Mutations in a minibinder against HicB

The binder covers a surface of the Cyanophyceae protein HicB made of strands, neighbouring loops and parts of helices. Hydrophobic side chains on the strands offer a patch to pack against, while many of the other residues at the site are acidic.

Target sequence: MQYKGYEAVIEYDENDRLFFGRVINIEDIIVFDGLSVDELEQAFKTVIEQYLTDCQTLNKNPNQPTYSLSSHER

Starting binder, 76 residues: SKERKFKMAKFGIKYFLENPAVTPYEVIGHEKVMKAYNQVMNDPNIPEELKEELRKLMEKFLEVYAEKKAILEAMQ

Structure prediction before any mutation:
Amino acid sequence: MQYKGYEAVIEYDENDRLFFGRVINIEDIIVFDGLSVDELEQAFKTVIEQYLTDCQTLNKNPNQPTYSLSSHER
Amino acid sequence: SKERKFKMAKFGIKYFLENPAVTPYEVIGHEKVMKAYNQVMNDPNIPEELKEELRKLMEKFLEVYAEKKAILEAMQ
């Protein structure tokens, strides 16, 4: 799952039918969840936008994944 | 789900504990974890057994966070 060059991996909890996501290849910790694929995708975009805003508040450059700018087009 | 708050809080703490990095974003992460933790502890529908599990994880989280915070301050 990718958004603005960030990549996330997904785990599924079959007992609660709940997806968990985490952003990978960065130092900062960004996690999210969703009850459906559509909800999960929206949560991912939302948490990335929040991360970028939080970095501005902290006067911190957002992490870039190891090859986020070189990610292949889908 | 009835236990979604618990599972998300546990998931977030677990990945924080697995992350060796020390960054200014840890302050935001700490605020989010405290909020999620309090929402679980204040929810009467969450079983006490799960609250106890999360409490133990929070103790470890706070210890690790204090170490990371001291490192960040030393970088100043």
């Amino acid at each position: 799952m990718q958004y603005k060059g960030y990549e996330a991996v997904i785990e599924y909890d079959e007992n609660d039918r709940l997806f968990f996501g985490r952003v990978i290849n960065i130092e900062d910790i960004i996690v999210f969840d969703g009850l459906s694929v559509d909800e999960l995708e929206q949560a991912f975009k939302t948490v990335i936008e929040q991360y970028l805003t939080d970095c501005q508040t902290l006067n911190k450059n957002p992490n870039q994944p190891t090859y986020s700018l070189s990610s292949h087009e889908r | 789900s009835k236990e979604r708050k618990f599972k998300m809080a546990k998931f977030g703490i677990k990945y924080f504990l697995e992350n060796p990095a020390v960054t200014p974003y840890e302050v935001i992460g700490h605020e989010k974890v405290m909020k999620a933790y309090n929402q679980v502890m204040n929810d009467p529908n969450i079983p006490e057994e799960l609250k106890e599990e999360l409490r133990k994880l929070m103790e470890k989280f706070l210890e690790v966070y204090a170490e990371k915070k001291a490192i960040l301050e030393a970088m100043q």

All structures and binding outcomes here are predictions, with no affinity measurements behind them.

At the start, the binder's first helix lays M8 and F11 against target F20 and V31, while its R4 and K7 pair with target carboxylates. The following loop meets target E27, D28 and I29, and the second helix reaches target Y51, D54 and L58. Each variant is built on and compared with the baseline, the best design so far.

R4K ranks lower than the starting design. The arginine forms salt bridges with target D33 and E39 and lies against target L18 and L35, whereas the lysine cannot be placed reliably. Charge is conserved, so arginine's reach and broad guanidinium group probably matter.

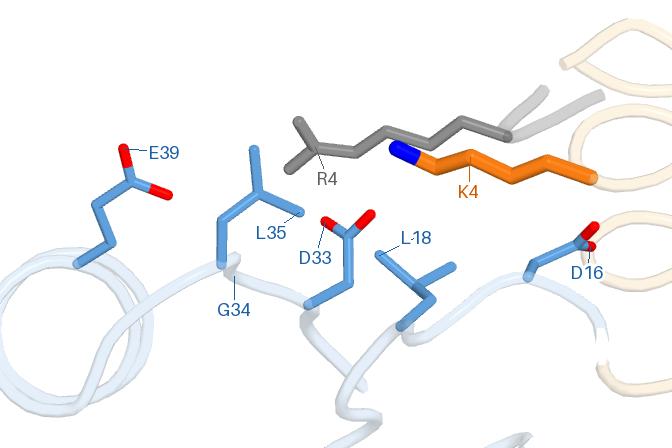
R4K near target D33 and E39, with the old side chain gray, the new one orange and target residues blue. Each close-up shows one of several predicted models, with close polar atoms joined by dashes; the text goes by what most predictions agree on, which may be fewer bonds.

Y15A increases predicted affinity and becomes the baseline. The tyrosine hydrogen-bonds to target R22 and rests against it and target V31; alanine only grazes them. Binder E18 gains a salt bridge with target R22, suggesting that removing the ring frees the arginine for a better partner.

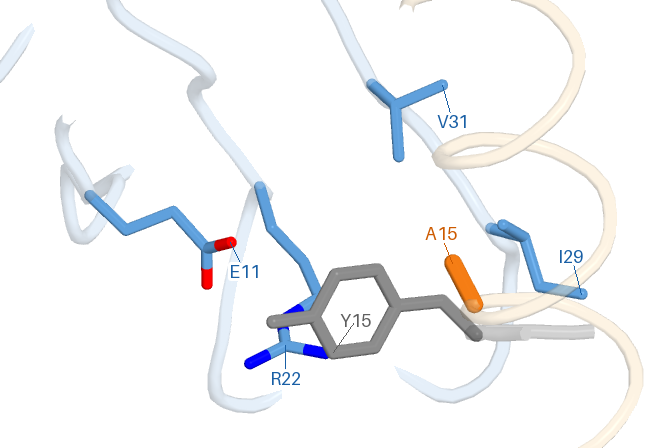
Y15A beside target R22, I29 and V31.

N19I+I28V is predicted to bind worse. In the baseline, N19 hydrogen-bonds to the backbone of target E27, and I28 contacts target D54 and L58. Neither replacement has a dependable position, so the cost could come from losing the amide, shortening the isoleucine, or both.

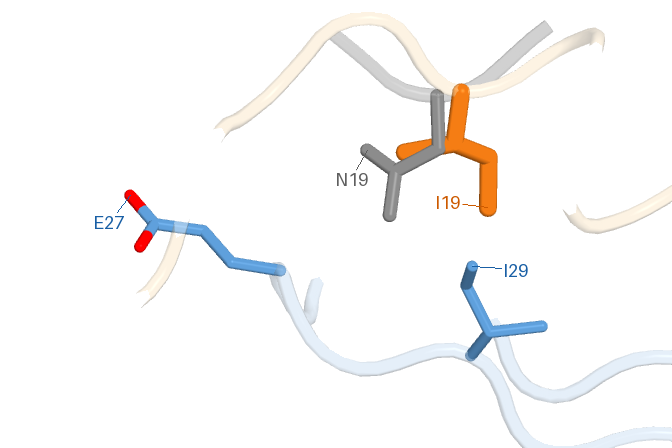
N19I with target E27 and I29.

A15L+N19A ranks far lower. The placement of both new residues is uncertain. Leucine may crowd target R22, and alanine cannot supply the side-chain hydrogen bond to target E27, but their effects are not separated.

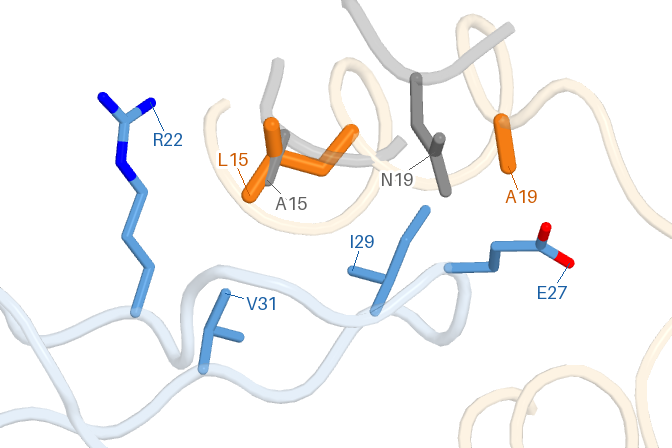
A15L+N19A with target R22, E27, I29 and V31.

With K7E, predicted affinity decreases sharply. The lysine forms salt bridges with target D13 and D16 and touches target F20. The glutamate's position is unresolved, but repulsion from the two aspartates is a likely cause.

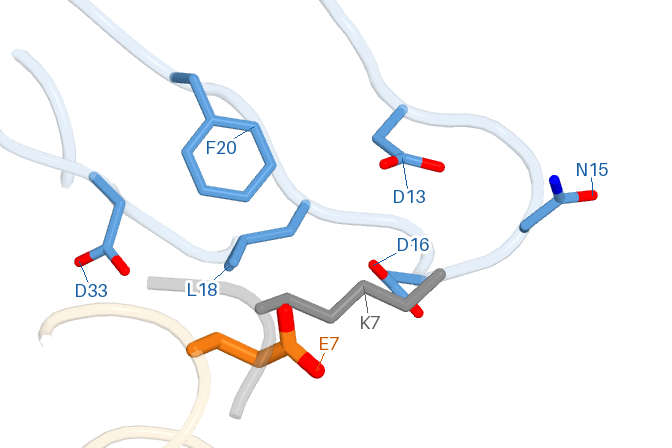
K7E near target D13, D16 and F20.

N19R ranks lower. Asparagine fits against target I29 while bonding to the backbone of target E27, and no clear arrangement emerges for arginine. It can donate hydrogen bonds too, but may be too long for this one.

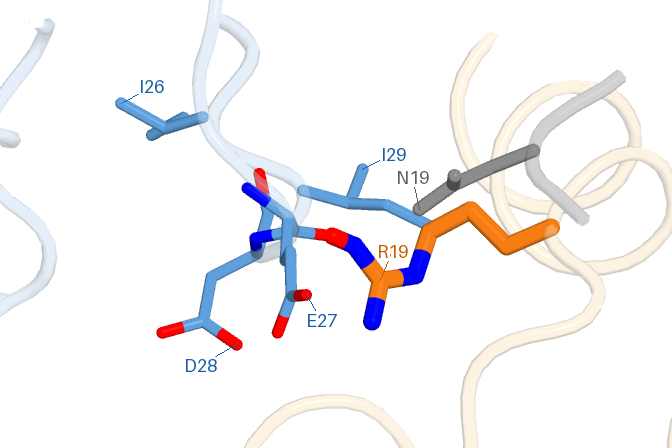
N19R beside target E27, D28 and I29.

Predicted binding is worse for F11Y+F16L. Binder F11 lies on target F20, G21 and V31, and binder F16 on target I29; neither substitute is located with confidence. The added hydroxyl or the lost ring could disturb this hydrophobic packing.

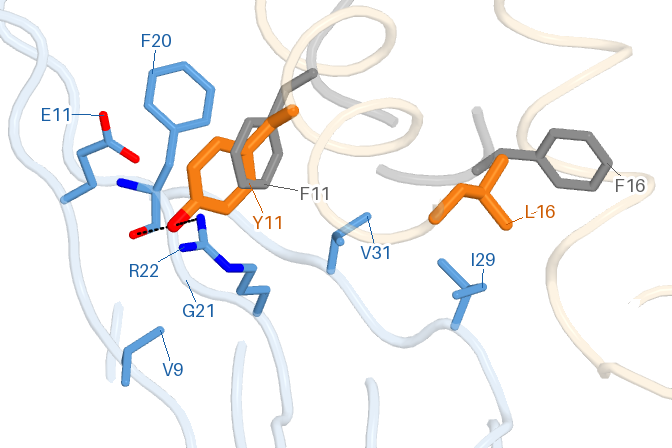
F11Y+F16L with target F20, G21, I29 and V31.

K7R leaves the ranking about the same, and the baseline keeps lysine. Arginine retains the salt bridge to target D16 but loses target D13 and F20, while binder F11 loses contact with target G21. Bridging both aspartates appears unnecessary.

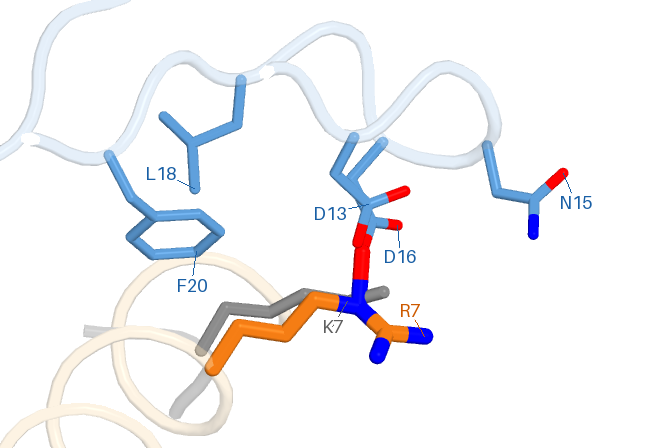
K7R with target D13, D16 and F20.

E18D+Y25F decreases predicted affinity. In the baseline, E18 pairs with target R22, and Y25 nestles among target D28, Y51, D54 and K60. Neither new side chain is modelled reliably. Aspartate may fall short of the arginine, or the largely polar surroundings of Y25 may favor its hydroxyl.

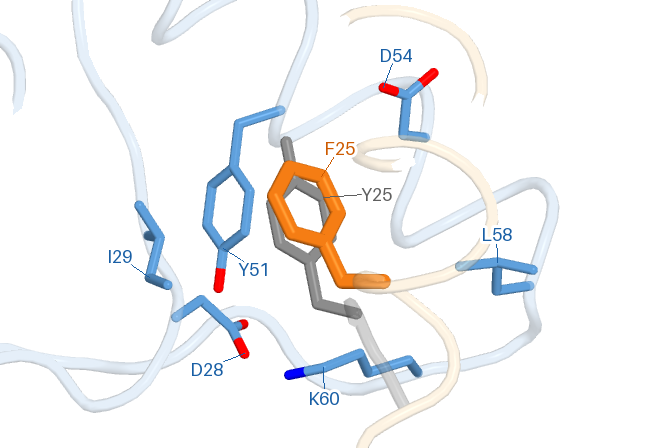
Y25F among target D28, Y51, D54 and K60.

E3Y+G12M ranks far higher, and both mutations join Y15A in the baseline. Tyrosine replaces a negative charge close to target D16, plausibly relieving repulsion, though it makes little contact itself. Methionine, like the glycine before it, only brushes target V31, but may stabilize the first helix. Elsewhere, binder P24 gains contact with target K60, and binder K32 loses its salt bridge to target D54. Neither mutation can be credited alone.

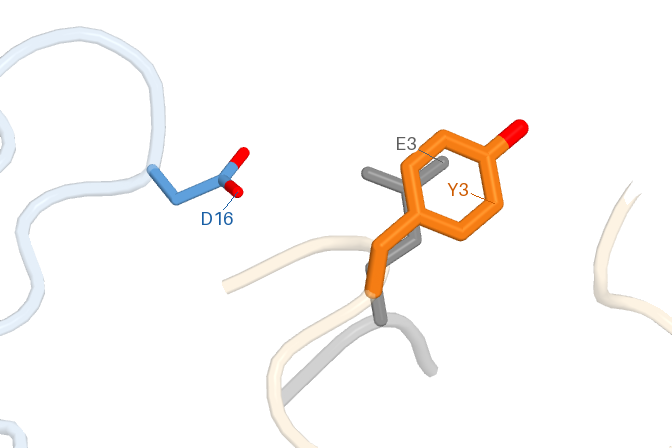
E3Y beside target D16.

K7H makes little difference to predicted affinity and is not kept. Histidine hydrogen-bonds to target D16 in place of lysine's two salt bridges, and binder F11 again loses target G21. A compatible polar contact with target D16 seems sufficient.

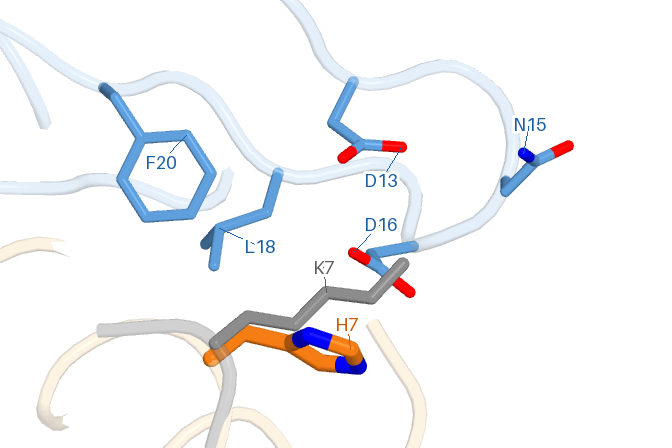
K7H near target D13, D16 and F20.

N19I alone is predicted to bind far worse. Isoleucine still contacts target I29, but the hydrogen bond to the backbone of target E27 disappears, as does binder P24's contact with target K60. Every variant replacing N19 ranks lower, consistent with a need for a short hydrogen-bonding side chain.

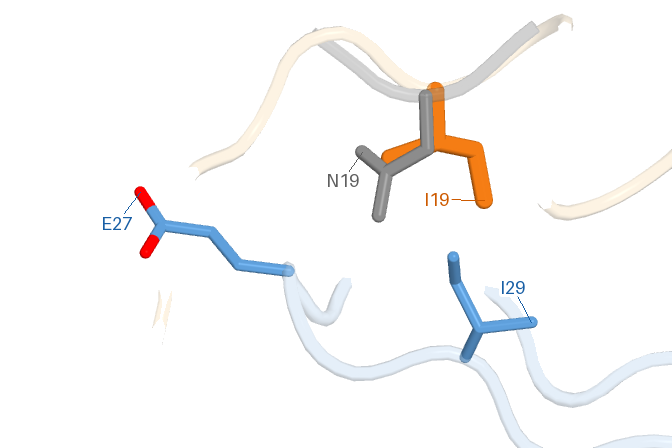
N19I beside target E27 and I29.

Predicted affinity increases with G29Y, which enters the baseline. Glycine has no consistent target contact, whereas tyrosine reaches from the second helix to target I29. Binder Y25 gains target L58 and binder K32 regains its salt bridge to target D54, although binder P24 loses target K60. Extra hydrophobic packing and a steadier helix could both contribute.

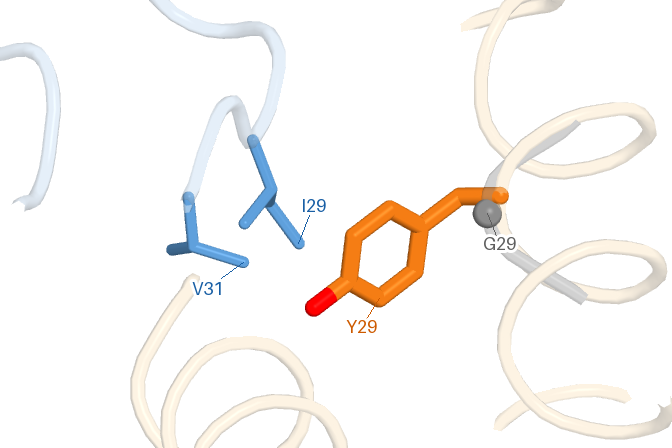
G29Y with target I29 and V31.

A21F ranks about level with the baseline, so alanine stays. Both side chains rest on target E27, and binder T23 now touches it too. The larger hydrophobic group apparently gains little against this charged loop residue.

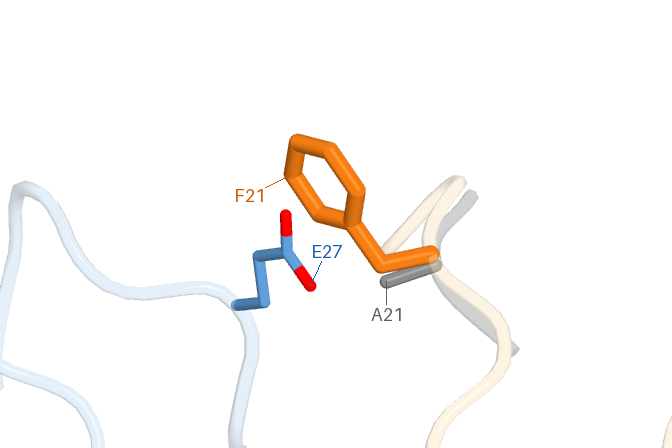
A21F beside target E27.

F11Y+K32D is predicted to bind about equally well and is not carried forward. Tyrosine preserves the packing against target F20 and V31. Aspartate gives up the salt bridge to target D54, and binder Y25 loses target L58. The hydroxyl seems tolerated and the bridge dispensable, unless opposing effects cancel.

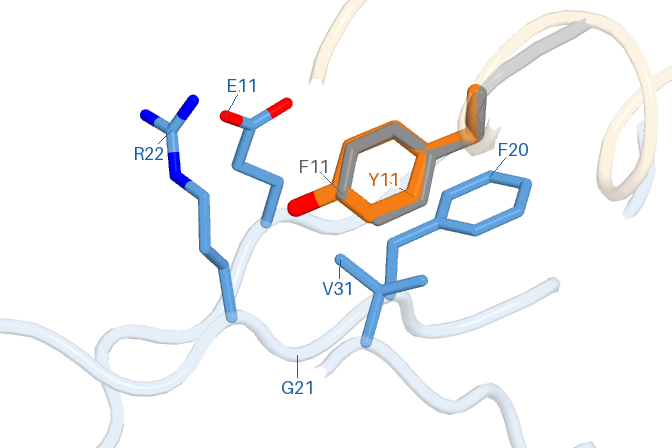
F11Y with target F20, G21 and V31.

R4M decreases predicted affinity. Methionine keeps the contacts with target L18 and L35 but cannot form salt bridges with target D33 and E39. Binder P24 also gains target K60, while binder Y25 loses target L58. Together with R4K, this suggests that neither packing nor charge alone replaces arginine.

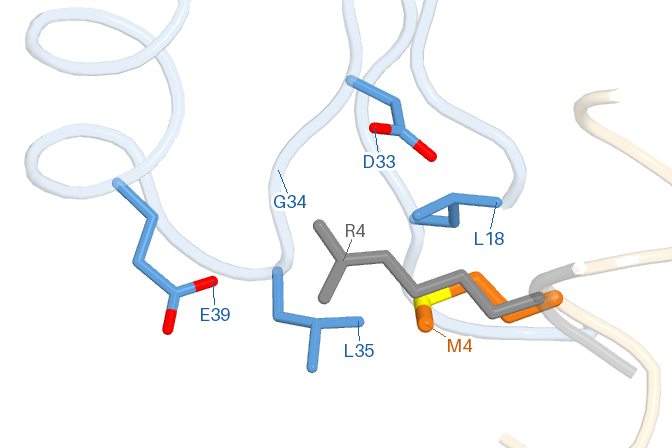
R4M among target L18, D33, L35 and E39.

S1D+E18D ranks lower. Serine's hydrogen bond to target D16 gives way to a close approach of two negative charges, and the shorter acid at binder position 18 loses the salt bridge to target R22. Either could explain the decrease, since E18D is never tested alone.

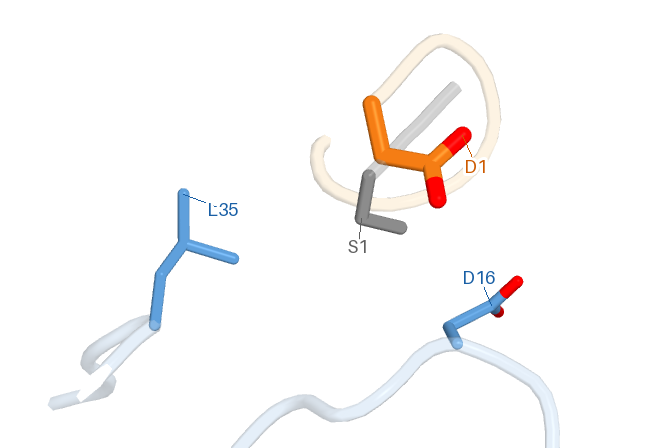
S1D near target D16 and L35.

The best design carries E3Y+G12M+Y15A+G29Y. It ranks far higher than the start, and its interface is predicted with confidence.

Final binder: SKYRKFKMAKFMIKAFLENPAVTPYEVIYHEKVMKAYNQVMNDPNIPEELKEELRKLMEKFLEVYAEKKAILEAMQ

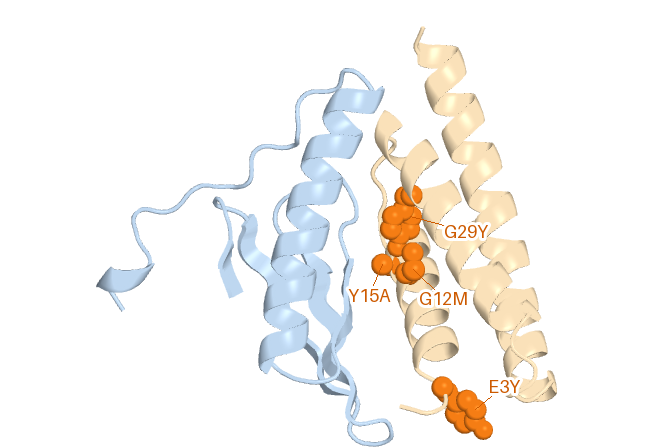
The final complex, with the target pale blue, the binder pale orange and side chains that differ from the start as orange spheres.

Against this target, the predictions favor hydrophobic packing supported by well-placed polar groups. Binder M8 and an aromatic residue at position 11 cover target F20 and V31. Binder F16 and Y29 meet target I29, while binder Y25 and I28 rest against target D54 and L58.

Among the binder's polar residues, the clearest preferences are arginine at position 4, for target D33 and E39, and asparagine at 19, for the backbone of target E27. Binder position 7 accepts lysine, arginine or histidine facing target D16. Alanine is favored over tyrosine at 15, apparently letting binder E18 pair with target R22, and tyrosine at 3 with methionine at 12 is favored as a pair. Extra bulk at 21 brings no clear benefit. The predictions argue against replacing binder R4 or N19, and against acidic side chains near target D13 and D16, most clearly at binder position 7 and probably also at 1 and 3.